Improving a minibinder against a DUF2240 family protein, one step at a time

The target is a DUF2240 family protein from Thermoplasmata, with this sequence: MEAEARRIIASVFKKSGKKKLSSSDFFLILSMDLGWFPPAEAKKFVKWAEENNLLKKDEEDILIPTFDIKTIDIPIDFQPSMKKWKTERKPLRERILEYIEKNSNIEDIDERIKEIMEDKKIFFEVAALFVGINLNLDMGRFFSEVEQFILHEEVEGYG
The binder is a 65-residue minibinder, and its starting sequence is: QSPNEKIVRAYNRLKAAALRGDREDIDRLREAFFQALRDGGIPPDSPRGQSLRLLLPFIVEAANQ

Folding the sequences together gives this model.
């Protein structure tokens, strides 16, 4: 997963000839010049790469690799496995839980979530937001996604 | 219009009223939202109903900052 991601990133920067790229140029190279990712998937790849410390982004939306692209061996016929990248998005509950774990020192987060779920009779994802808010974490990044999860995908498994 | 589309519409109306701070509309539209859940076969005290009801104040607070 990370080894393939390093090859993807190195390919983009080598194709551009630049050491840093705006997000829009990065997306265009991935989707148009290389033809590997549709625009929506290119955005998901960049977000994943930032979360895994393979790319960093400055205040002006400029992307910089965190590793030396010159050391990356890229086979001449290299192409990413698109099935792998389409299926690697972590479930929403895992992303919320990881965020709380990374930003707190509490070890019983799962048990706190389950207690709130049972007490308020709500989904795991909403209870996890409550735990994060009670810990004074900025949970706003998840509100829209949790809302859409409940509204649009018919949550028959819970009901 | 499907039952789920009616639920989403009722929720979005409630959310808009909450963002405006219109307390009388909030109470009325909360009941309309719960009625849309019942009409769709989803008890208002179900996880979906309770989750949306309890999430809404935090969304409103975040939007007002």
């Amino acid at each position: 997963m990370e080894a393939e991601a390093r090859r993807i990133i190195a390919s983009v920067f080598k194709k551009s000839g630049k050491k840093k790229l705006s997000s829009s140029d990065f997306f265009l190279i991935l989707s148009m010049d290389l033809g590997w990712f549709p625009p929506a998937e290119a955005k998901k790849f960049v977000k994943w790469a930032e979360e895994n410390n393979l790319l960093k982004k400055d205040e002006e939306d400029i992307l910089i690799p965190t590793f030396d692209i010159k050391t990356i061996d890229i086979p001449i016929d290299f192409q990413p496995s698109m099935k792998k990248w389409k299926t690697e998005r972590k479930p929403l509950r895992e992303r919320i839980l990881e965020y709380i774990e990374k930003n707190s020192n509490i070890e019983d987060i799962d048990e706190r979530i389950k207690e709130i779920m049972e007490d308020k009779k709500i989904f795991f994802e909403v209870a996890a937001l409550f735990v994060g808010i009670n810990l004074n974490l900025d949970m706003g990044r998840f509100f829209s996604e949790v809302e859409q999860f409940i509204l649009h995908e018919e949550v028959e498994g819970y009901g | 219009q499907s039952p789920n589309e009616k639920i989403v519409r009722a929720y979005n109306r409630l959310k808009a009223a909450a963002l405006r701070g219109d307390r009388e509309d909030i109470d009325r539209l909360r009941e309309a939202f719960f009625q849309a859940l019942r009409d769709g076969g989803i008890p208002p005290d179900s996880p979906r109903g309770q989750s949306l009801r309890l999430l809404l104040p935090f969304i409103v607070e975040a939007a007002n900052q």
Every structure and every outcome below is a computer model's prediction, taken from how it scores the interface; nothing here has been measured in a laboratory.

If S46G+S51A is applied to the binder, binding is predicted to go down, and by a large margin. The reference, meaning the best design so far, therefore remains the starting design. There, S46 sits in a loop and only brushes the target's K121. S51, on helix 3, does more: its side chain hydrogen-bonds to the backbone of the target's F123 and rests against I150. With both mutations the model no longer settles on a reliable complex, so no new contacts can be read. Alanine cannot make serine's side-chain hydrogen bond, which is a likely part of the problem, though this pair alone cannot prove it.

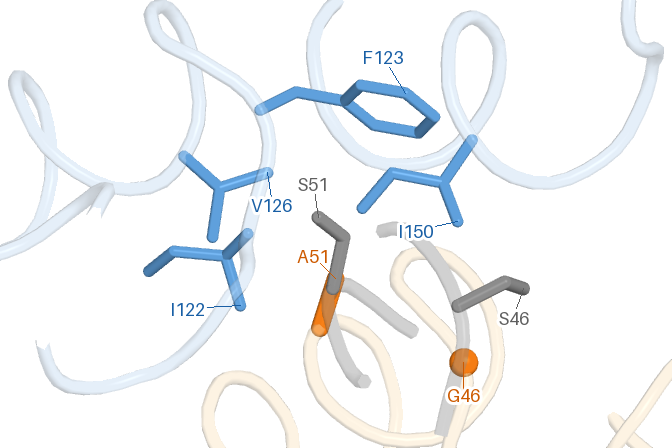
Close-up of S46G and S51A, with the old side chains in gray, the new ones in orange and the target's I122, F123, V126 and I150 in blue. Throughout, dashed lines are the polar contacts of just the one model drawn; the discussion ignores those that don't recur across predictions.

Summary line: N12R and binding to the target. Predicted direction: none, or close to it. The mutation is not kept. N12 is on helix 1 and has no lasting contact with the target. R12 reaches the target's K57 and lies along it, but both side chains are positively charged. Elsewhere, the binder's P47 picks up a contact with K121. The like charges probably cancel much of what the extra contact could offer.

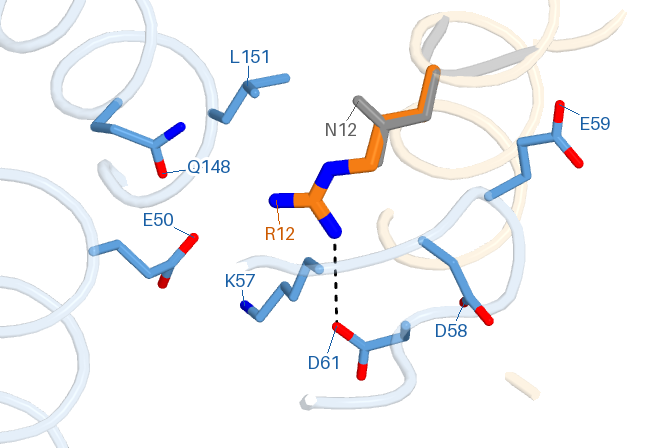
Close-up of N12R, the old binder laid onto the new pose, with the target's K57, Q148 and L151 among the residues drawn.

Entry type: variant. Change: R48T+L55R. Predicted verdict: strongly destabilizing for binding. The reference stands. Both positions are on helix 3. R48 lies against the target's F123 and V155, and its side chain hydrogen-bonds to the backbone of I150 and L151. L55 packs against V146 and E147. The variant gives no trustworthy pose, so its contacts are unknown. Threonine is much shorter than arginine and probably cannot span the same ground, but L55R changes at the same time, and the two effects cannot be separated.

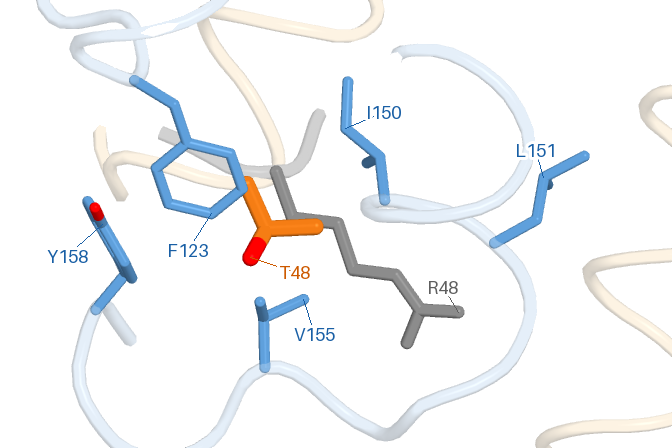
Close-up of R48T, the variant laid onto the earlier design's pose, with the target's F123, I150, L151, V155 and Y158.

With F33L+F58L in place, binding to the target is predicted to be about the same as for the reference, which is kept. F33, on helix 2, touches nothing on the target before or after. F58, on helix 3, packs against the target's F130, I133 and F143; L58 keeps the first two and loses F143. Nearby, the binder's L54 trades K120 for V126. Leucine is still greasy, which may be why the swap costs so little.

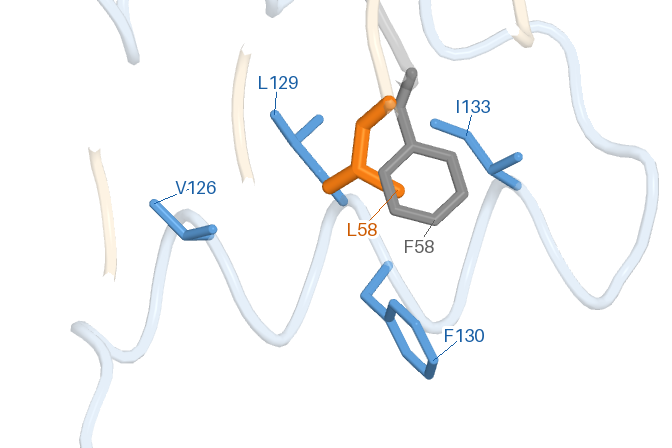
Close-up of F58L, the old binder laid onto the new pose, with the target's V126, L129, F130 and I133.

S51Y+F58Y: predicted to be a much worse binder, so the reference does not change. S51 holds the backbone of the target's F123 and touches I150, while F58 fills the space beside F130, I133 and F143. Once both are tyrosine, the model finds no dependable pose. Tyrosine is far bulkier than serine, so crowding at 51 is a reasonable suspicion. F58Y, which adds a polar hydroxyl in a greasy spot, could also contribute.

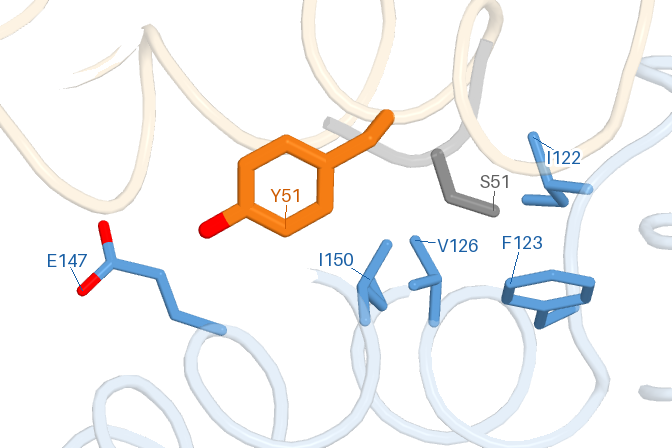
Close-up of S51Y, the variant laid onto the earlier design's pose, with the target's I122, F123, V126, E147 and I150.

Variant S46G+F58M -> predicted affinity gain. This pair becomes the new reference. G46 still only grazes the target's K121. M58 keeps F130 and I133, gives up F143 and gains L129. Around them, S51 adds a contact with I122, L54 moves from K120 to V126, and R48 loses its hydrogen bond to the backbone of L151. The contacts are a mixture of gains and losses and do not clearly explain the result. One thing does follow: S46G also appeared in the first, failed pair, so S51A now looks like the likelier culprit there.

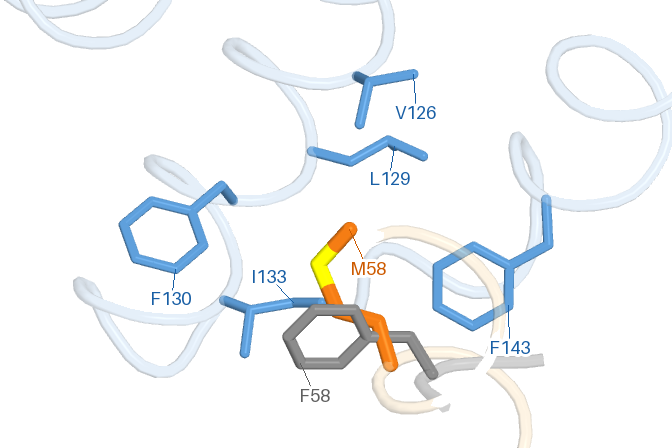
Close-up of F58M, with the target's V126, L129, F130, I133 and F143.

If Y11H+L55A is applied to the binder, binding is predicted to go down sharply, and the mutations are dropped. On helix 1, Y11 hydrogen-bonds to the target's E147 and packs against E147 and L151; H11 does all of that too. On helix 3, L55 loses its packing on V146 and E147 once it is alanine, which just skims I150. R48 regains its bond to the backbone of L151 and L54 reaches I122, but S51 lets go of I122 and I59 of F143. Alanine is probably too small to fill leucine's place, although a hidden cost from H11 cannot be excluded.

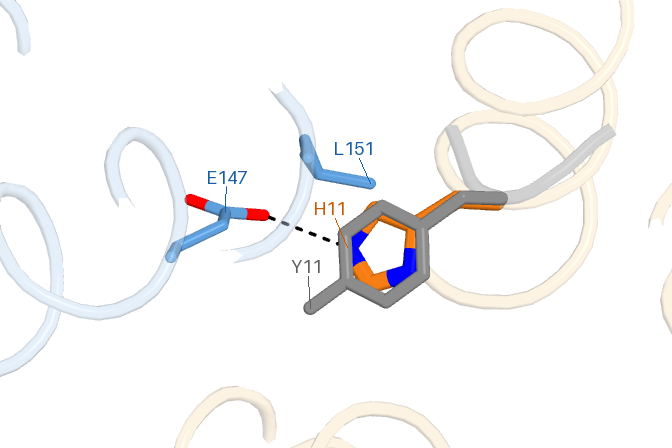
Close-up of Y11H, the old binder laid onto the new pose, with the target's E147 and L151.

Summary line: N4D+Q50N and binding to the target. Predicted direction: none to speak of, and the reference is unchanged. N4, on helix 1, hydrogen-bonds through its side chain to the backbone of the target's L151; D4 has no lasting contact. Q50, on helix 3, grazes K120, K121 and I122, whereas the side chain of N50 hydrogen-bonds to the backbone of K120 and K121. The new bonds may make up for the lost one.

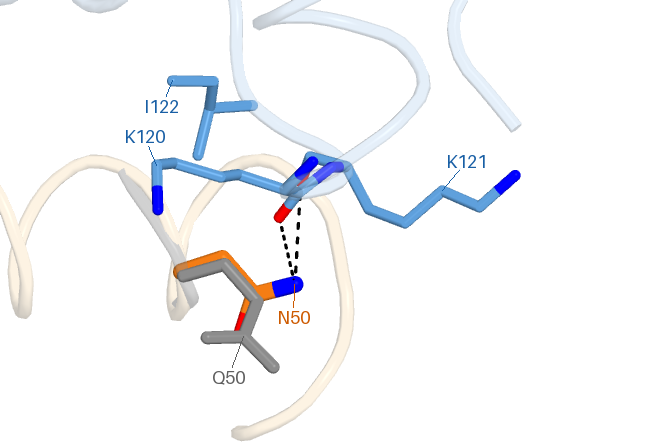
Close-up of Q50N, with the target's K120, K121 and I122.

Entry type: variant. Change: M58F. Predicted verdict: stabilizing for binding. It is carried forward. F58 touches the target's F130 and I133 as M58 does, and exchanges L129 for F143. P47 gains I122, R48 regains its hydrogen bond to the backbone of L151, and L54 returns from V126 to K120. A flat aromatic ring probably suits the neighboring F130 and F143. The new reference now differs from the starting design by S46G alone, and it is predicted to be better, so S46G appears to help in its own right. Its faint contact with K121 does not show why.

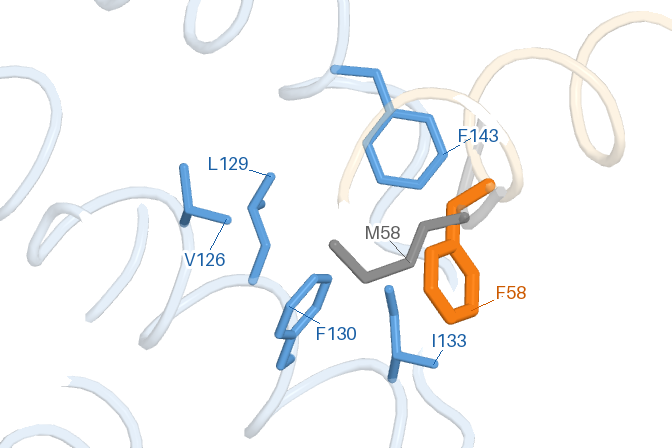
Close-up of M58F, with the target's V126, L129, F130, I133 and F143.

With N4F in place, binding to the target is predicted to be weaker than for the reference, so N4 stays. In this reference N4 lies against the target's V155, and F4 does the same. The visible change is at a distance: R48 loses its hydrogen bond to the backbone of L151. The larger greasy ring gains no new partner, and the lost bond may account for the drop.

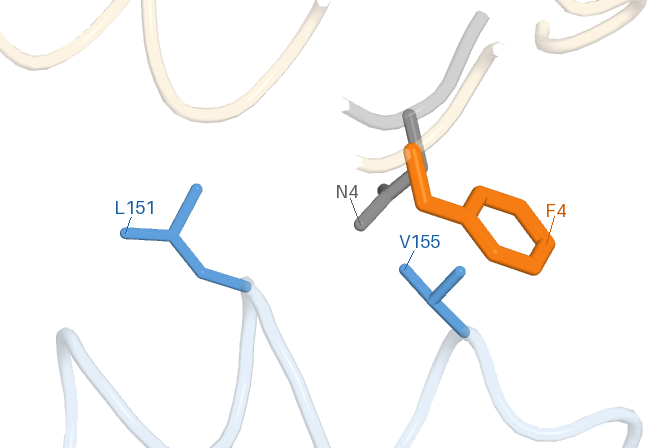
Close-up of N4F, with the target's L151 and V155.

L52M+L54N: predicted to be a worse binder. The reference holds. Both residues are on helix 3. M52 keeps leucine's contacts with the target's I150 and L151. L54 packs on K120 and F130; N54 stays on F130 but swaps K120 for I122, and S51 loses V126. Asparagine is polar and probably a poorer match for this greasy surface, though L52M may share the blame.

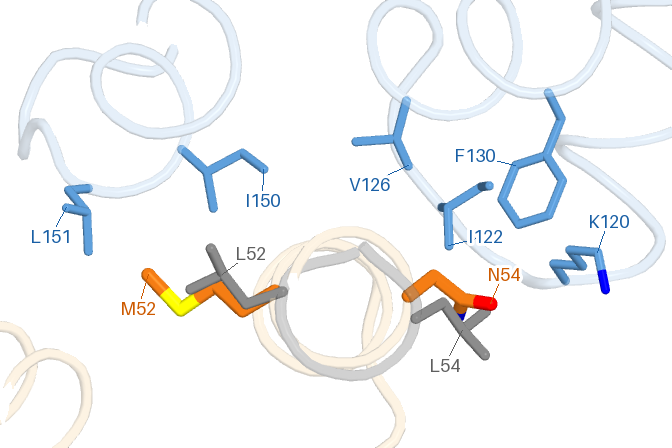
Close-up of L52M and L54N, the old binder laid onto the new pose, with the target's K120, I122, V126, F130, I150 and L151.

Variant L54I+I59N -> predicted affinity loss, and a large one. Neither mutation is kept. I54 holds on to the target's K120 and F130, just as leucine does. I59, one helix turn or so further along, packs against F143 and E147; N59 gives up that packing for a hydrogen bond to E147. S51 loses I122 and V126, A62 loses F143, and L55 gains V126. Replacing a greasy side chain with a polar one beside F143 is the more likely cause, but the two were not tested apart.

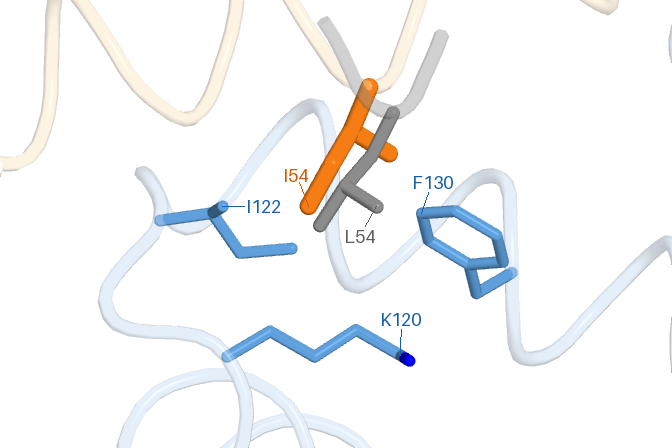
Close-up of L54I, with the target's K120, I122 and F130.

If D45I+R48S is applied to the binder, binding is predicted to go down by a wide margin, and the reference is retained. D45, in the loop before helix 3, barely meets the target's K121, and I45 loses even that. R48 packs against F123 and E154 and hydrogen-bonds to the backbone of I150 and L151. S48 still touches F123 and E154 but bonds to E154 instead. The binder's I42 also gains Y158. Losing the arginine's two backbone partners is a plausible reason, with D45I as a possible accomplice.

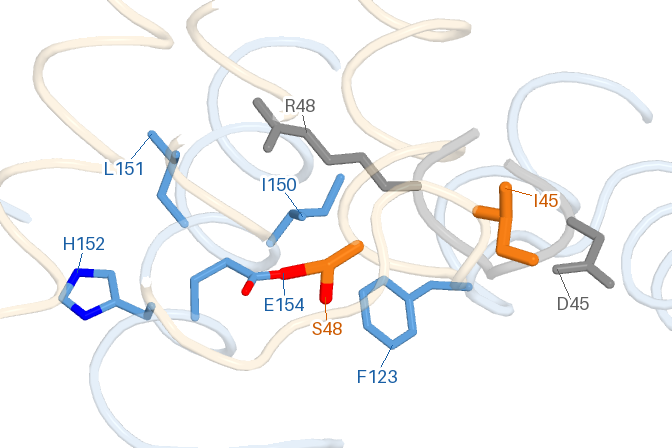
Close-up of D45I and R48S, with the target's F123, I150, L151, H152 and E154.

Summary line: I42V+P57D and binding to the target. Predicted direction: upward. Both mutations go into the new reference. V42, in a loop, and D57, on helix 3, have no lasting contact with the target, and neither did the residues they replace. The changes appear elsewhere: N4 hydrogen-bonds to the backbone of L151, L54 gains V126 and F58 gains L129, while P47 loses I122 and S51 loses I122 and I150. These shifts do not explain the gain, and neither mutation can be credited alone.

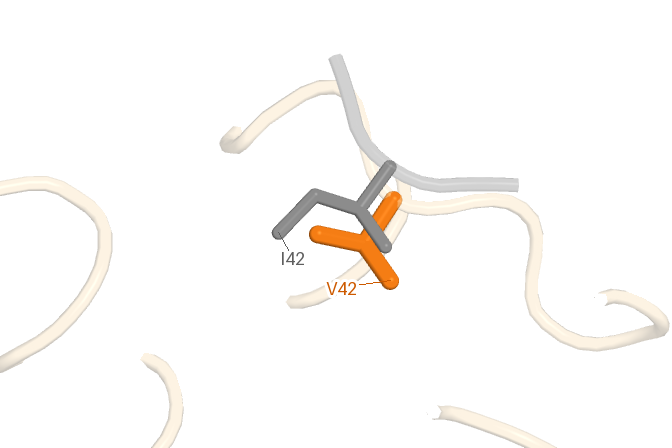
Close-up of I42V, with no target residue close enough to be drawn.

Entry type: variant. Change: V8I+L54F. Predicted verdict: destabilizing for binding. The reference is left as it is. On helix 1, I8 keeps V8's contact with the target's L151 and adds H152. On helix 3, L54 touches V126, while F54 touches K120, I122, V126 and F130. R48 gains a salt bridge with E153, S51 gains I150 and L55 gains V126; only F58's contact with L129 disappears. More contacts, yet a poorer prediction: the larger side chains may be crowded, but the contacts themselves do not show it.

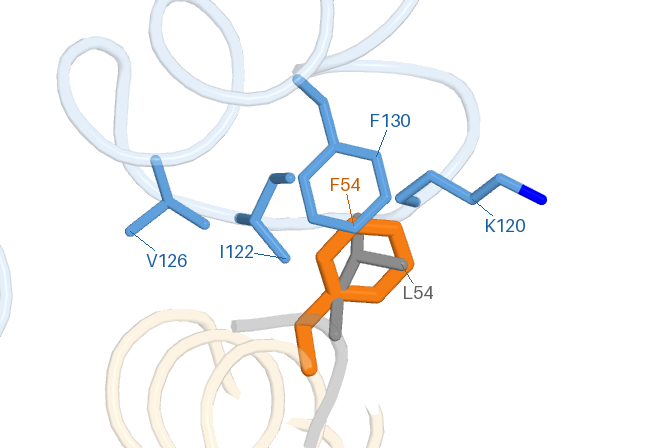
Close-up of L54F, with the target's K120, I122, V126 and F130.

With L55V+A62M in place, binding to the target is predicted to be about the same as for the reference, and the pair is not adopted. L55 packs on V146 and E147; V55 keeps E147 and takes V126 in place of V146. A62, near the end of helix 3, rests on F143, and so does M62. S51 gains I150 and I59 gains E147. Both replacements remain nonpolar, which probably explains why they are tolerated.

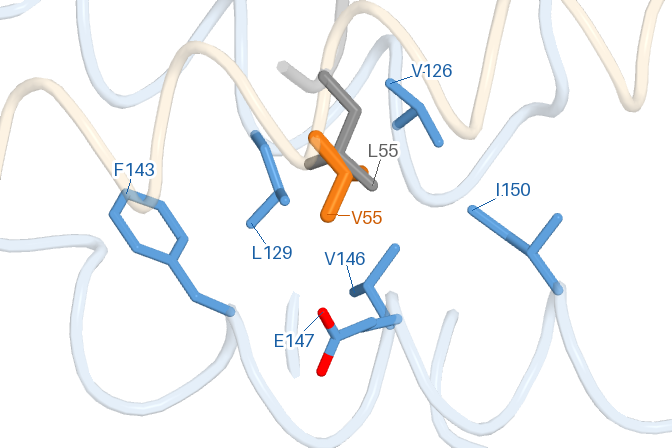
Close-up of L55V, with the target's V126, L129, F143, V146, E147 and I150.

N4E+A62R: predicted to be a far worse binder, and both are discarded. N4's side-chain hydrogen bond to the backbone of the target's L151 disappears, and E4 sits near E153, negative beside negative. A62 packs on F143, but R62 hardly meets it. S51 gains I150, L54 gains F130 and L55 gains V126, while F58 loses L129. Both mutations bring charge to places that do not seem to welcome it, and their shares of the loss are unknown.

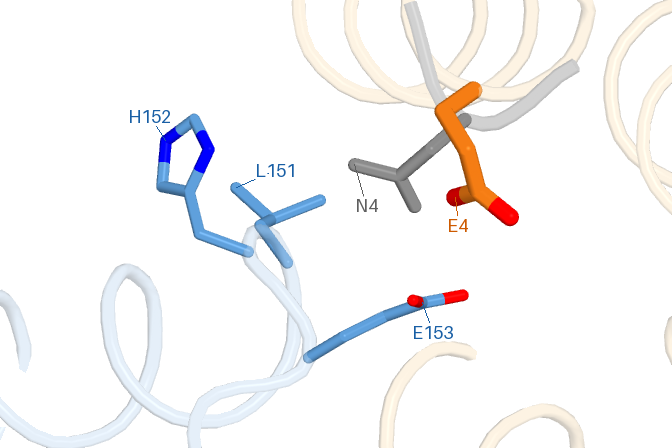
Close-up of N4E, with the target's L151, H152 and E153.

Variant L52A -> predicted affinity parity. The reference keeps its leucine. L52 packs against the target's I150 and L151, and A52 just touches I150. In return, P47 gains I122 and Y158, and S51 gains I150. Those neighboring contacts may compensate for the smaller side chain.

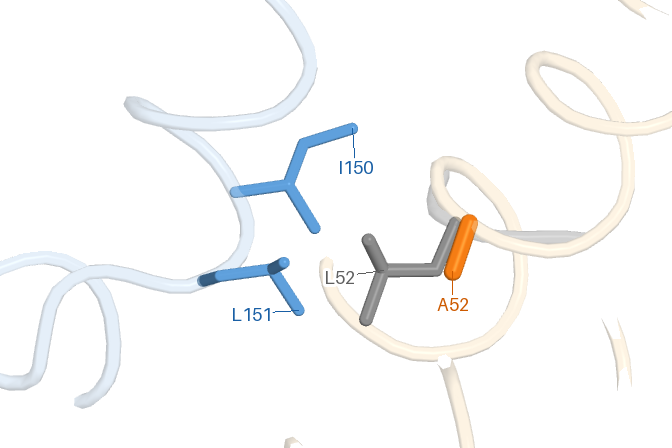
Close-up of L52A, with the target's I150 and L151.

The best design overall is the reference set by I42V+P57D. It differs from the start by I42V, S46G and P57D, and is predicted to bind far better than the starting design. Its sequence is: QSPNEKIVRAYNRLKAAALRGDREDIDRLREAFFQALRDGGVPPDGPRGQSLRLLLDFIVEAANQ

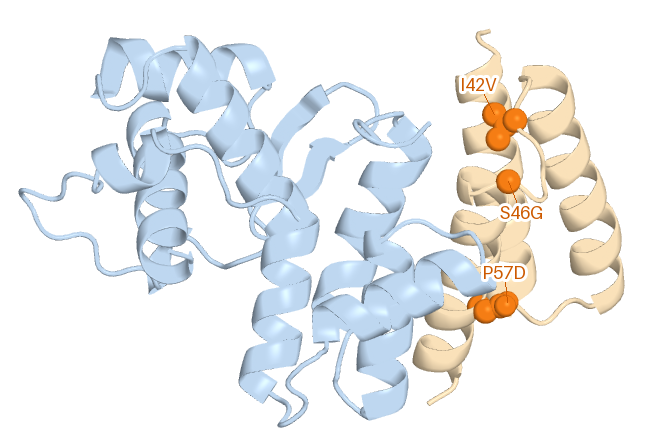
The whole final complex, with the target in pale blue, the binder in pale orange and the side chains that differ from the start as orange spheres.

What does this target want from a binder? The predictions favor a mostly greasy helix 3 with a few well-placed polar groups. Position 58 sits among the target's L129, F130, I133 and F143 and favors phenylalanine: it beats methionine in a direct comparison, leucine looks tolerable, and tyrosine appears only in a pair that fails. Positions 54, 55, 59 and 62 should stay nonpolar. L54 is best left alone, since asparagine, isoleucine and phenylalanine all appear in losing pairs. At 55, valine is tolerated, while alanine and arginine come with large losses. At 59, asparagine does, and at 62, methionine is acceptable but arginine is suspect. Position 52 is more forgiving, as alanine costs little there.

The polar positions need more precision. R48 should keep its long side chain, which bonds to the backbone of I150 and L151; both shorter replacements fall in pairs that lose badly. S51 should stay small and able to hydrogen-bond to the backbone of F123, since alanine and tyrosine both accompany failures. On helix 1, N4 is a sound choice: phenylalanine is worse on its own, and glutamate near E153 is a risk, though aspartate passes in a neutral pair. Y11 and K15 both engage the target's E147, but Y11 was changed only alongside L55 and K15 never was, so their importance is untested.

Finally, useful changes can lie outside the main contacts. Glycine at 46 is favored, and so is V42 together with D57, for reasons the contacts do not reveal. What to avoid is clearer: polar or charged side chains in the greasy patch around F130 and F143, negative charge near E153, positive charge near K57, and the assumption that more contacts must mean better binding.